User: The target is an ATP-binding cassette domain-containing protein from an unclassified Sphingobacterium, possibly just one domain of it.

Target sequence: MLQNLNLSLKAGEPTAIIGPSGKGKTTLIRLLLALLKAEKGQIRLLDKDGERELTTSHRINLAYIPQGNSLFSGTIRENLLLHVKEEGAMDMQKALWLACAEFVFDLPDGIDTVVGESGIGLSEGQAQRVAIARALMHDGDIWLFDEVTSALDKTTSDTLIHRLLEHGKHKICLFVTHDVHLAEKCQQRIYLD

Starting minibinder, 63 residues: PPPPLYVFETEDGPWRFEVVITGRRAELRIWRIATNELVFELTLRLSDEGVREAIANLREMAQ

Predicted starting complex, target first:
């Protein structure tokens, strides 16, 4: 019998939500975004042991890392900068490194390489890693990952997870995933199937 | 349990999502419909601006 799953979100204690798919996962992600994106100041997290406060010197920002390839036709640079409008955006080289997208630097035109229909074709895993880097450019206090390892081989997935957890050790990290190996690296695991 | 302010059920099941906003307290609960079991609960305390934004987001989602 499952215990009460009153979730506590703490910096440095990654949380995995395992199992949801289809419309149930979509609804969960939209609800999390609706609640976590709304805060423009302090977030106080409540758990069974009391109230905790997440306080920063700037606005609380959430970086949402969606599943799949959402790259548009254009340069990798243009894709990375698509929605970046804030001071404190992550450096592009660091975002690419965190996302295990170093292969970009080996391309003939580097980050100015054109991708999409009129440019080079990236593999599904390569495109996913560039999309992850794009999302990381927001560099939020809260990271929400949606199936970020799904298109990656095990070695790349392990490297990605290590890099994200090391950089995010002072962040609140949520992973919505079916990857049991990723879940085992999280301090909190919630099974929704 | 307090009455839900926003309820979402997926056509495919198996979950019922409830969000209740009371003052500055926001509660997200996930129930497994078949067993009526609470499987996930997240509680946040928001600023006044955060509450307005959360309500706006939830209303948009309910449309």
């Amino acid at each position: 019998m499952l215990q009460n799953l009153n979730l506590s979100l703490k910096a440095g204690e990654p949380t995995a939500i395992i199992g949801p798919s289809g419309k149930g996962k979509t609804t969960l992600i939209r609800l999390l975004l609706a609640l976590l994106k709304a805060e423009k100041g302090q977030i106080r997290l409540l758990d069974k042991d009391g109230e905790r406060e997440l306080t920063t010197s700037h606005r609380i920002n959430l970086a949402y890392i969606p599943q799949g390839n959402s790259l548009f036709s254009g340069t990798i640079r243009e894709n990375l900068l698509l929605h970046v409008k804030e001071e404190g955006a992550m450096d592009m080289q660091k975002a690419l490194w965190l996302a295990c997208a170093e292969f970009v630097f080996d391309l003939p035109d580097g980050i100015d390489t054109v991708v999409g229909e009129s440019g080079i074709g990236l593999s599904e895993g390569q495109a996913q890693r560039v999309a992850i880097a794009r999302a990381l450019m927001h560099d939020g206090d809260i990271w929400l990952f949606d199936e970020v390892t799904s298109a990656l081989d095990k070695t790349t997935s392990d490297t990605l997870i290590h890099r994200l957890l090391e950089h995010g050790k002072h962040k609140i990290c949520l992973f919505v995933t079916h990857d049991v190996h990723l879940a085992e690296k999280c301090q909190q695991r919630i099974y929704l199937d | 349990p307090p009455p839900p302010l926003y309820v979402f059920e997926t056509e495919d099941g198996p979950w019922r999502f409830e969000v209740v906003i009371t003052g500055r307290r926001a509660e997200l609960r996930i129930w497994r419909i078949a067993t009526n079991e609470l499987v996930f609960e997240l509680t946040l305390r928001l600023s006044d601006e955060g509450v307005r934004e959360a309500i706006a987001n939830l209303r948009e989602m309910a449309q």

Where does the binder sit?

Model: Its fourth strand pairs with the target's backbone at Leu5, Leu7 and Arg44. Its sheet covers a hydrophobic patch that includes the target's Leu28, Leu31, Leu35 and Leu192, and its helix lies near the target's Ala34 and Ala38. All structures and outcomes here are computed predictions, untested by experiment.

User: How does the I30M variant fare against the starting design?

Model: It is predicted to fare better, and becomes the best design so far. In the binder's third strand, Ile30 only grazes the target's Leu28 and Leu192, whereas Met30 packs against Leu192. The longer, flexible side chain probably reaches that hydrophobic surface more easily, though the binder's Trp15 loses touch with the target's Asp193.

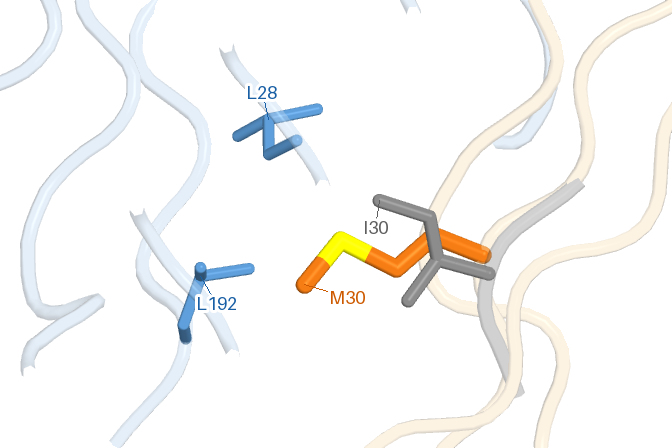
I30M beside the target's Leu28 and Leu192, with the old side chain gray, the new one orange and target residues blue. Each close-up shows one of several predicted models, with close polar atoms joined by dashes; the discussion ignores those that don't recur across predictions.

User: If the best design so far acquires L44M, which way does binding move?

Model: Downward, by prediction, so Leu44 stays. Both side chains rest against the target's Leu35 and Leu36 from the binder's fourth strand, so the contacts don't explain the drop.

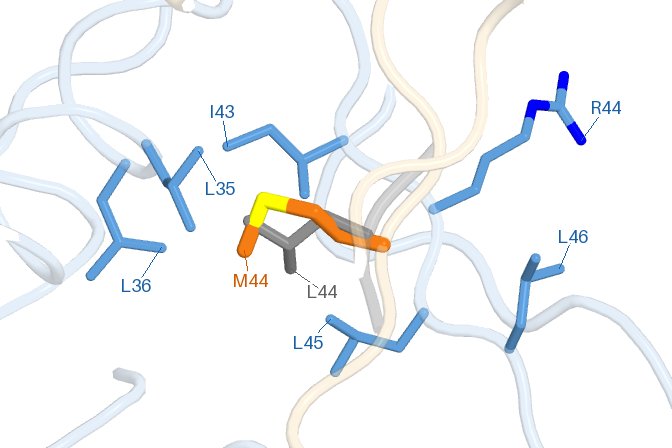
L44M with the target's Leu35, Leu36, Ile43 and Leu45.

User: Where does the F17N/E41Y variant stand?

Model: Behind the best design so far, as modelled. In the binder's second strand, Phe17 touches the target's Thr27, Leu28 and Leu31, while Asn17 keeps only Leu31. In the fourth strand, Tyr41 leans on the target's Leu5 and Asn6 but lacks Glu41's backbone hydrogen bonds to Leu5 and Leu7. The binder's Asp12 gains a hydrogen bond to the target's Thr27. Either mutation could cause the decline, and neither is kept.

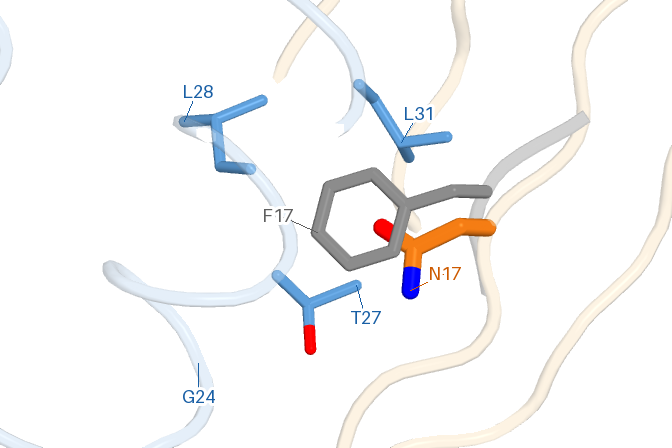
F17N with the target's Gly24, Thr27, Leu28 and Leu31.

User: True or false: E37A costs the binder some binding.

Model: False; predicted binding is about the same. Glu37, in the binder's fourth strand, merely brushes the target's Met1, and Ala37 makes no lasting contact, so there seems little to lose. The design keeps Glu37.

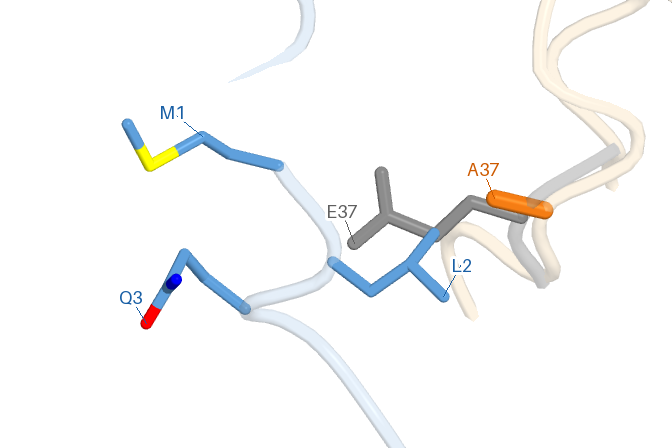
E37A near the target's Met1, Leu2 and Gln3.

User: Does R32F improve affinity?

Model: No, predicted affinity drops. Arg32, in the binder's third strand, lies loosely against the target's Gln3, Tyr191, Leu192 and Asp193, and forms a salt bridge with Asp193 in the starting design. Phe32 finds no stable partner. A positive charge probably suits this acidic chain end better than an aromatic ring, and Arg32 stays.

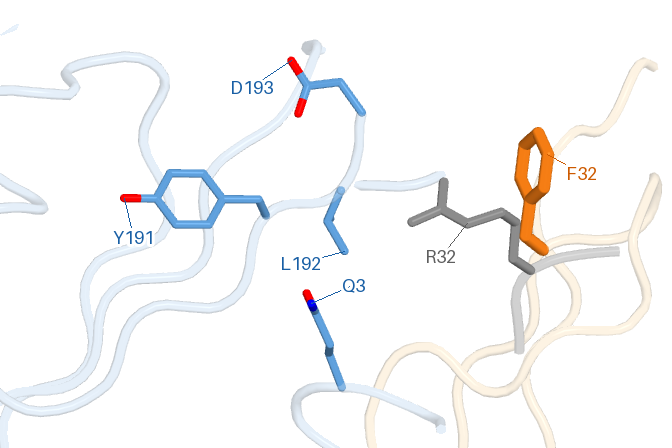
R32F near the target's Gln3, Tyr191, Leu192 and Asp193.

User: How does the V19W variant fare?

Model: Far worse in the prediction, and it is dropped. Val19, in the binder's second strand, sits against the target's Leu31. With Trp19, the binder cannot be placed on the target with any confidence. The large ring may not fit against the target's helix, but there are no reliable contacts to confirm that.

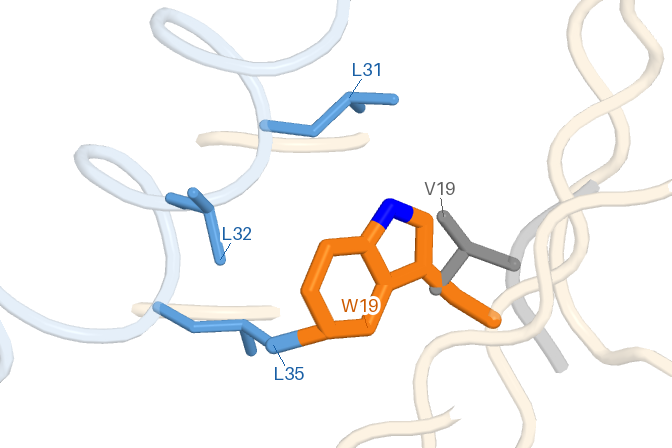
V19W with the target's Leu31, Leu32 and Leu35.

User: Which way does binding move with F17W?

Model: Downward, the prediction says, so it is not kept. The binder's Trp17 retains Phe17's contacts with the target's Thr27, Leu28 and Leu31 and adds Gly24. Farther away, the binder's Ser47 loses a backbone hydrogen bond to the target's Glu39. The extra bulk may shift the binder enough to outweigh the added contact.

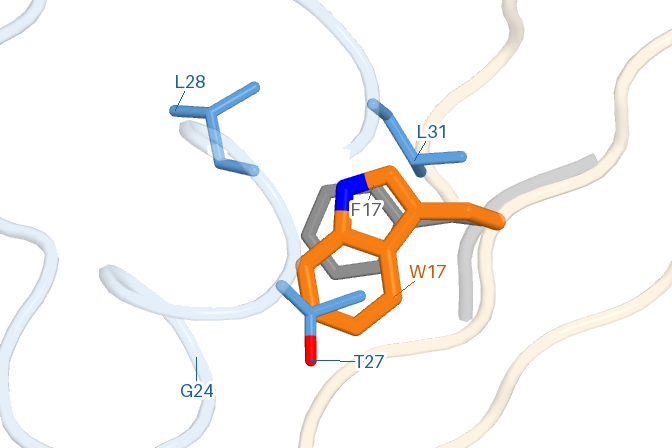
F17W with the target's Gly24, Thr27, Leu28 and Leu31.

User: Where does the F17S variant stand?

Model: Ahead in predicted binding, so it becomes the best design so far. Ser17 gives up the ring's packing and only skims the target's Thr27 and Leu31. Elsewhere, the binder's Asp12 hydrogen-bonds to the target's Thr27, its Leu28 reaches the target's Leu35, and its Arg45 meets the target's Leu46. Its Thr10 and Leu44 lose the target's Lys23 and Leu35, respectively.

A very small side chain may let the sheet settle more favorably. The Asp12 bond is unlikely to be the whole explanation, since F17N/E41Y has it too.

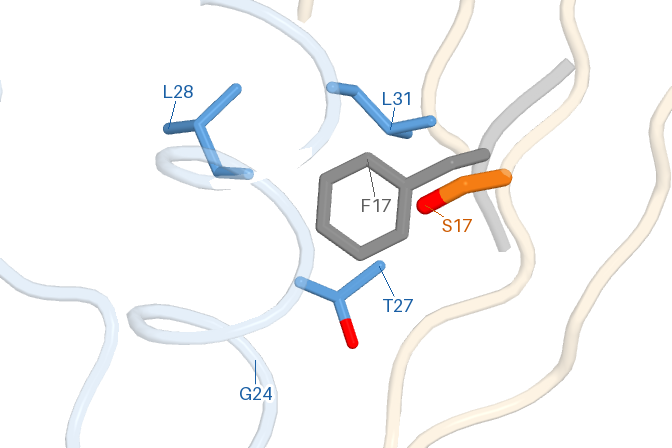
F17S with the target's Gly24, Thr27, Leu28 and Leu31.

User: True or false: A54L costs the binder some binding.

Model: True; the predicted loss is large, and Ala54 stays. From the binder's helix, Ala54 lightly touches the target's Ala34, Leu35 and Ala38. Leu54 presses on Ala34 and Leu35, but the binder's Asn57 loses its packing and hydrogen bond with Ala34, and its Val19 loses the target's Leu31. Leucine probably wedges the two helices apart.

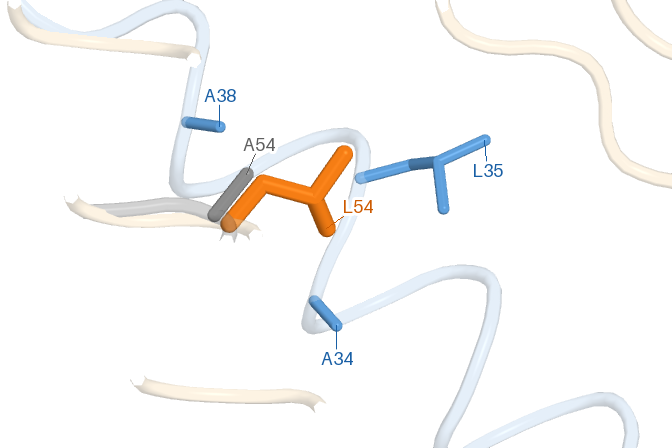
A54L facing the target's Ala34, Leu35 and Ala38.

User: Does L44W improve affinity?

Model: No, predicted affinity falls sharply, and the mutation is discarded. The binder's Leu44 now nestles against the target's Ile43 and Leu45, while Trp44 touches Leu36 instead. The binder's Glu41 and Thr43 lose backbone hydrogen bonds to the target's Leu5 and Leu46, suggesting disturbed strand pairing. Since methionine also falls short, leucine's shape probably matters beyond its hydrophobicity.

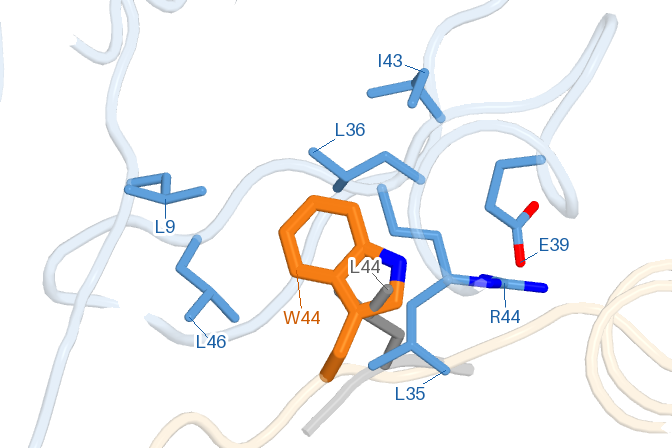
L44W among the target's Leu9, Leu35, Leu36 and Ile43.

User: How does the R32E variant fare?

Model: It is predicted to fare far worse, so Arg32 remains. The binder's Arg32 forms a salt bridge with the target's Asp193, whereas Glu32 holds no steady contact and would likely be repelled. That fits the pattern: removing the positive charge hurts, and reversing it hurts more.

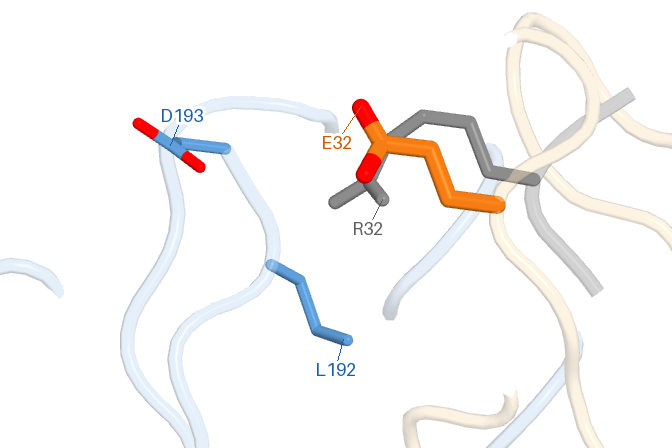
R32E near the target's Leu192 and Asp193.

User: If the design acquires E49R/N57Q, which way does binding move?

Model: Steeply downward, as computed, and neither mutation is kept. Both lie in the binder's helix. Glu49 is only just in touch with the target's Lys40, and Arg49 has no steady partner. Gln57 still rests on the target's Ala34 but lacks Asn57's hydrogen bond to its backbone. The longer amide may be misaligned, or arginine may be unwelcome near lysine; this variant cannot separate the two.

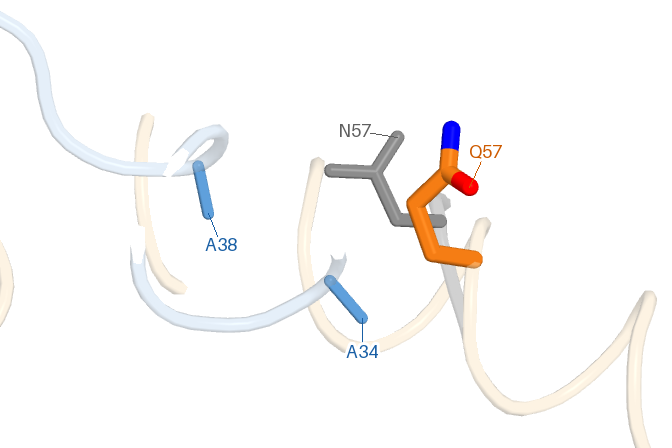
N57Q with the target's Ala34 and Ala38.

User: Where does the S47E variant stand?

Model: Behind the best design so far in predicted binding, so Ser47 stays. In the loop before the binder's helix, Ser47 hydrogen-bonds to the target's Glu39 through both backbone and side chain. Glu47 instead contacts the target's Gly41 and Gln42, bonding to the latter's backbone. Like charges may drive it from Glu39, and the binder's Arg45 also loses its salt bridge with the target's Glu51.

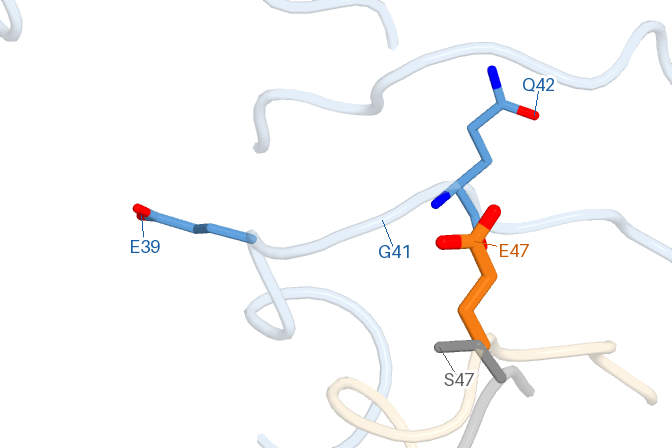
S47E with the target's Glu39, Gly41 and Gln42.

User: True or false: E41Q costs the binder some binding.

Model: False; predicted binding holds about level, and the mutation is not adopted. The binder's Gln41 keeps Glu41's backbone hydrogen bond to the target's Leu5, adds one to Leu7, and both touches and hydrogen-bonds to Asn6. The additions bring no clear gain, suggesting that this position contributes mainly through its backbone.

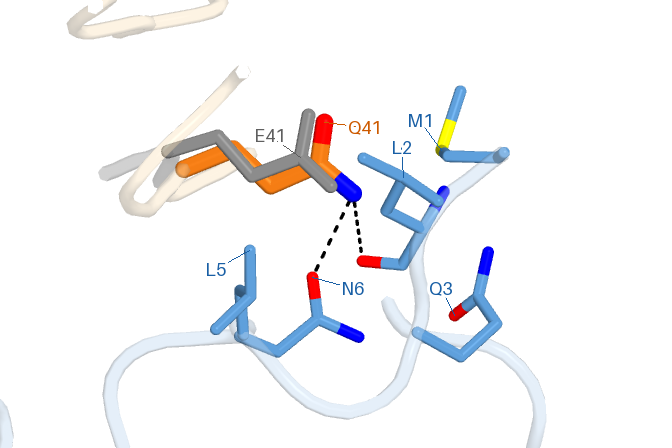
E41Q near the target's Gln3, Leu5 and Asn6.

User: Does T43F improve affinity?

Model: No, modelled affinity drops, and Thr43 stays. In the binder's fourth strand, Phe43 preserves threonine's backbone bond and packing with the target's Leu46 and also reaches Lys48. However, the binder's Glu41, Leu42 and Arg45 lose their links to the target's Leu5, Leu7 and Glu51, respectively. The ring may unsettle a strand that compact, beta-branched threonine suits well.

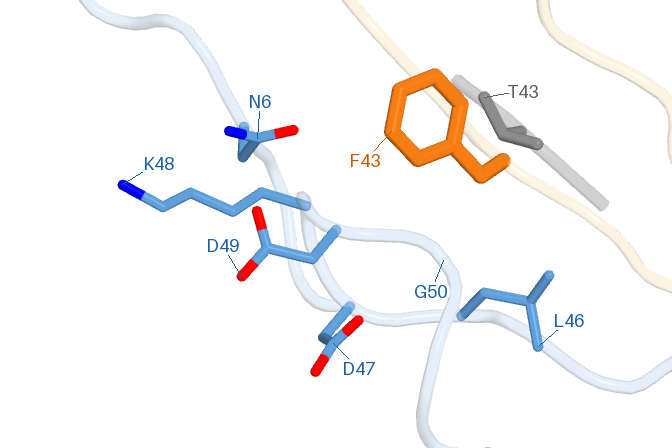
T43F with the target's Asn6, Leu46 and Lys48.

User: How does the L46W/M61D variant fare?

Model: Far worse, by prediction, and both mutations are dropped. In the binder's loop, Leu46 touches the target's Ile43; Trp46 adds Leu35 and Ala38, with a hydrogen bond to Leu35's backbone. In the binder's helix, Met61 packs against the target's Arg30 and Leu31, while Asp61 makes only a backbone hydrogen bond to Arg30. The binder's Arg45 also comes close to the target's like-charged Arg44. Crowding or lost hydrophobic cover could be responsible, but neither mutation is seen alone.

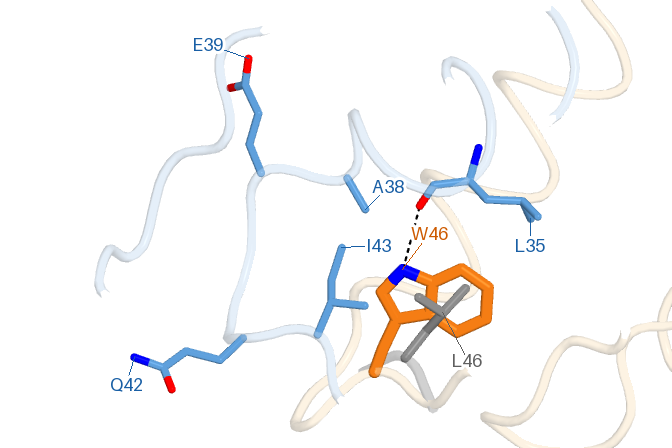
L46W with the target's Leu35, Ala38 and Ile43.

User: Which way does binding move with D12S?

Model: Downward, in the prediction, so Asp12 is retained. From the binder's first strand, Asp12 lies against the target's Lys23 and Thr27 and hydrogen-bonds to Thr27. Ser12 keeps the Thr27 interactions but loses Lys23, so a negative charge near that lysine may help. The binder's Val19 and Leu42 also lose the target's Leu31 and Leu9.

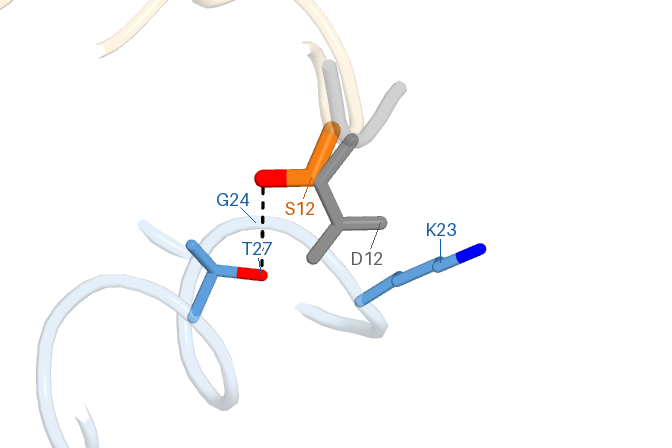
D12S with the target's Lys23, Gly24 and Thr27.

User: Where does the F40I/E53R variant stand?

Model: Ahead in predicted binding, and both mutations are carried forward. In the binder's fourth strand, Ile40 keeps Phe40's contacts with the target's Leu28 and Ile190 but gives up Leu7, while the binder's Leu42 gains the target's Leu45. In the binder's helix, Arg53 rests on the target's Ala38 as Glu53 does, and adds a hydrogen bond to its backbone. Isoleucine may fit the strand better, and arginine can donate a bond that glutamate cannot, but the credit can't be divided.

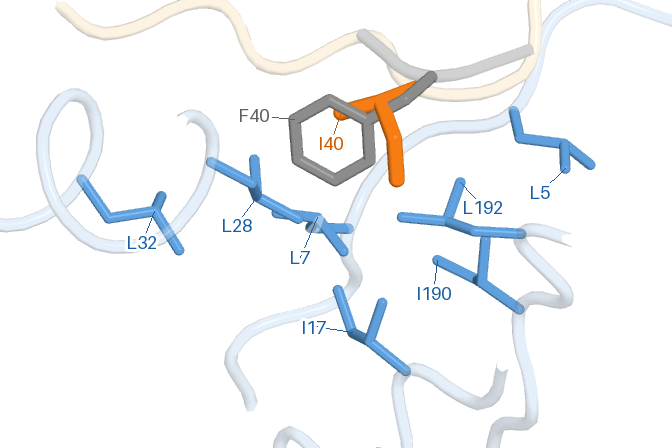
F40I among the target's Leu7, Ile17, Leu28 and Ile190.

User: Which design is best overall, and what does this target want?

Model: The best combines I30M, F17S, F40I and E53R. It is predicted to bind far better than the starting design, with a confidently modelled interface.

Final sequence: PPPPLYVFETEDGPWRSEVVITGRRAELRMWRIATNELVIELTLRLSDEGVRRAIANLREMAQ

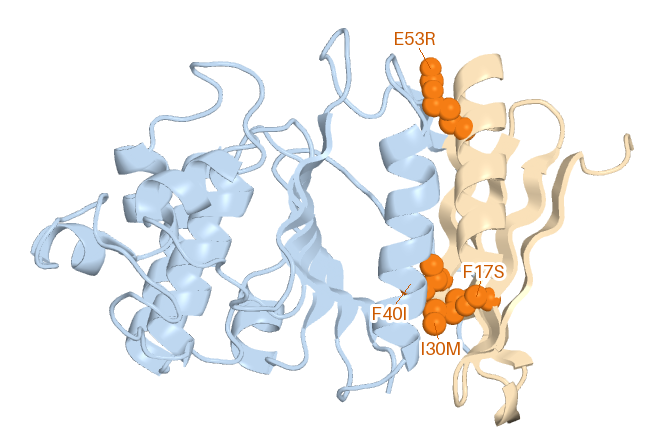
The final complex, with the target pale blue, the binder pale orange and the side chains that differ from the start as orange spheres.

The predictions favor a binder whose fourth strand pairs with the target's backbone through positions 41, 43 and 45, with medium-sized hydrophobic side chains facing the leucine-rich patch. The binder's Val19 and Leu28 cover the target's Leu31 and Leu35, Met30 reaches Leu192, and Ile40, Leu42 and Leu44 extend the packing along the strand. Binder position 17 does best with small serine, and position 54 prefers alanine to leucine.

Around the rim, they favor matched polar partners: the binder's Asp12 by the target's Lys23 and Thr27, Arg32 by Asp193, and Ser47 by Glu39. The binder's Arg53 and Asn57 bond to the target's backbone at Ala38 and Ala34, though neither is varied alone. Binder position 37 tolerates alanine, and 41 glutamine.

The predictions argue against added bulk at binder positions 17, 19, 43, 44 and 54, and against acidic side chains at 32 and 47. A new contact tends to be a poor trade when it disturbs the strand pairing or the neighboring hydrogen bonds.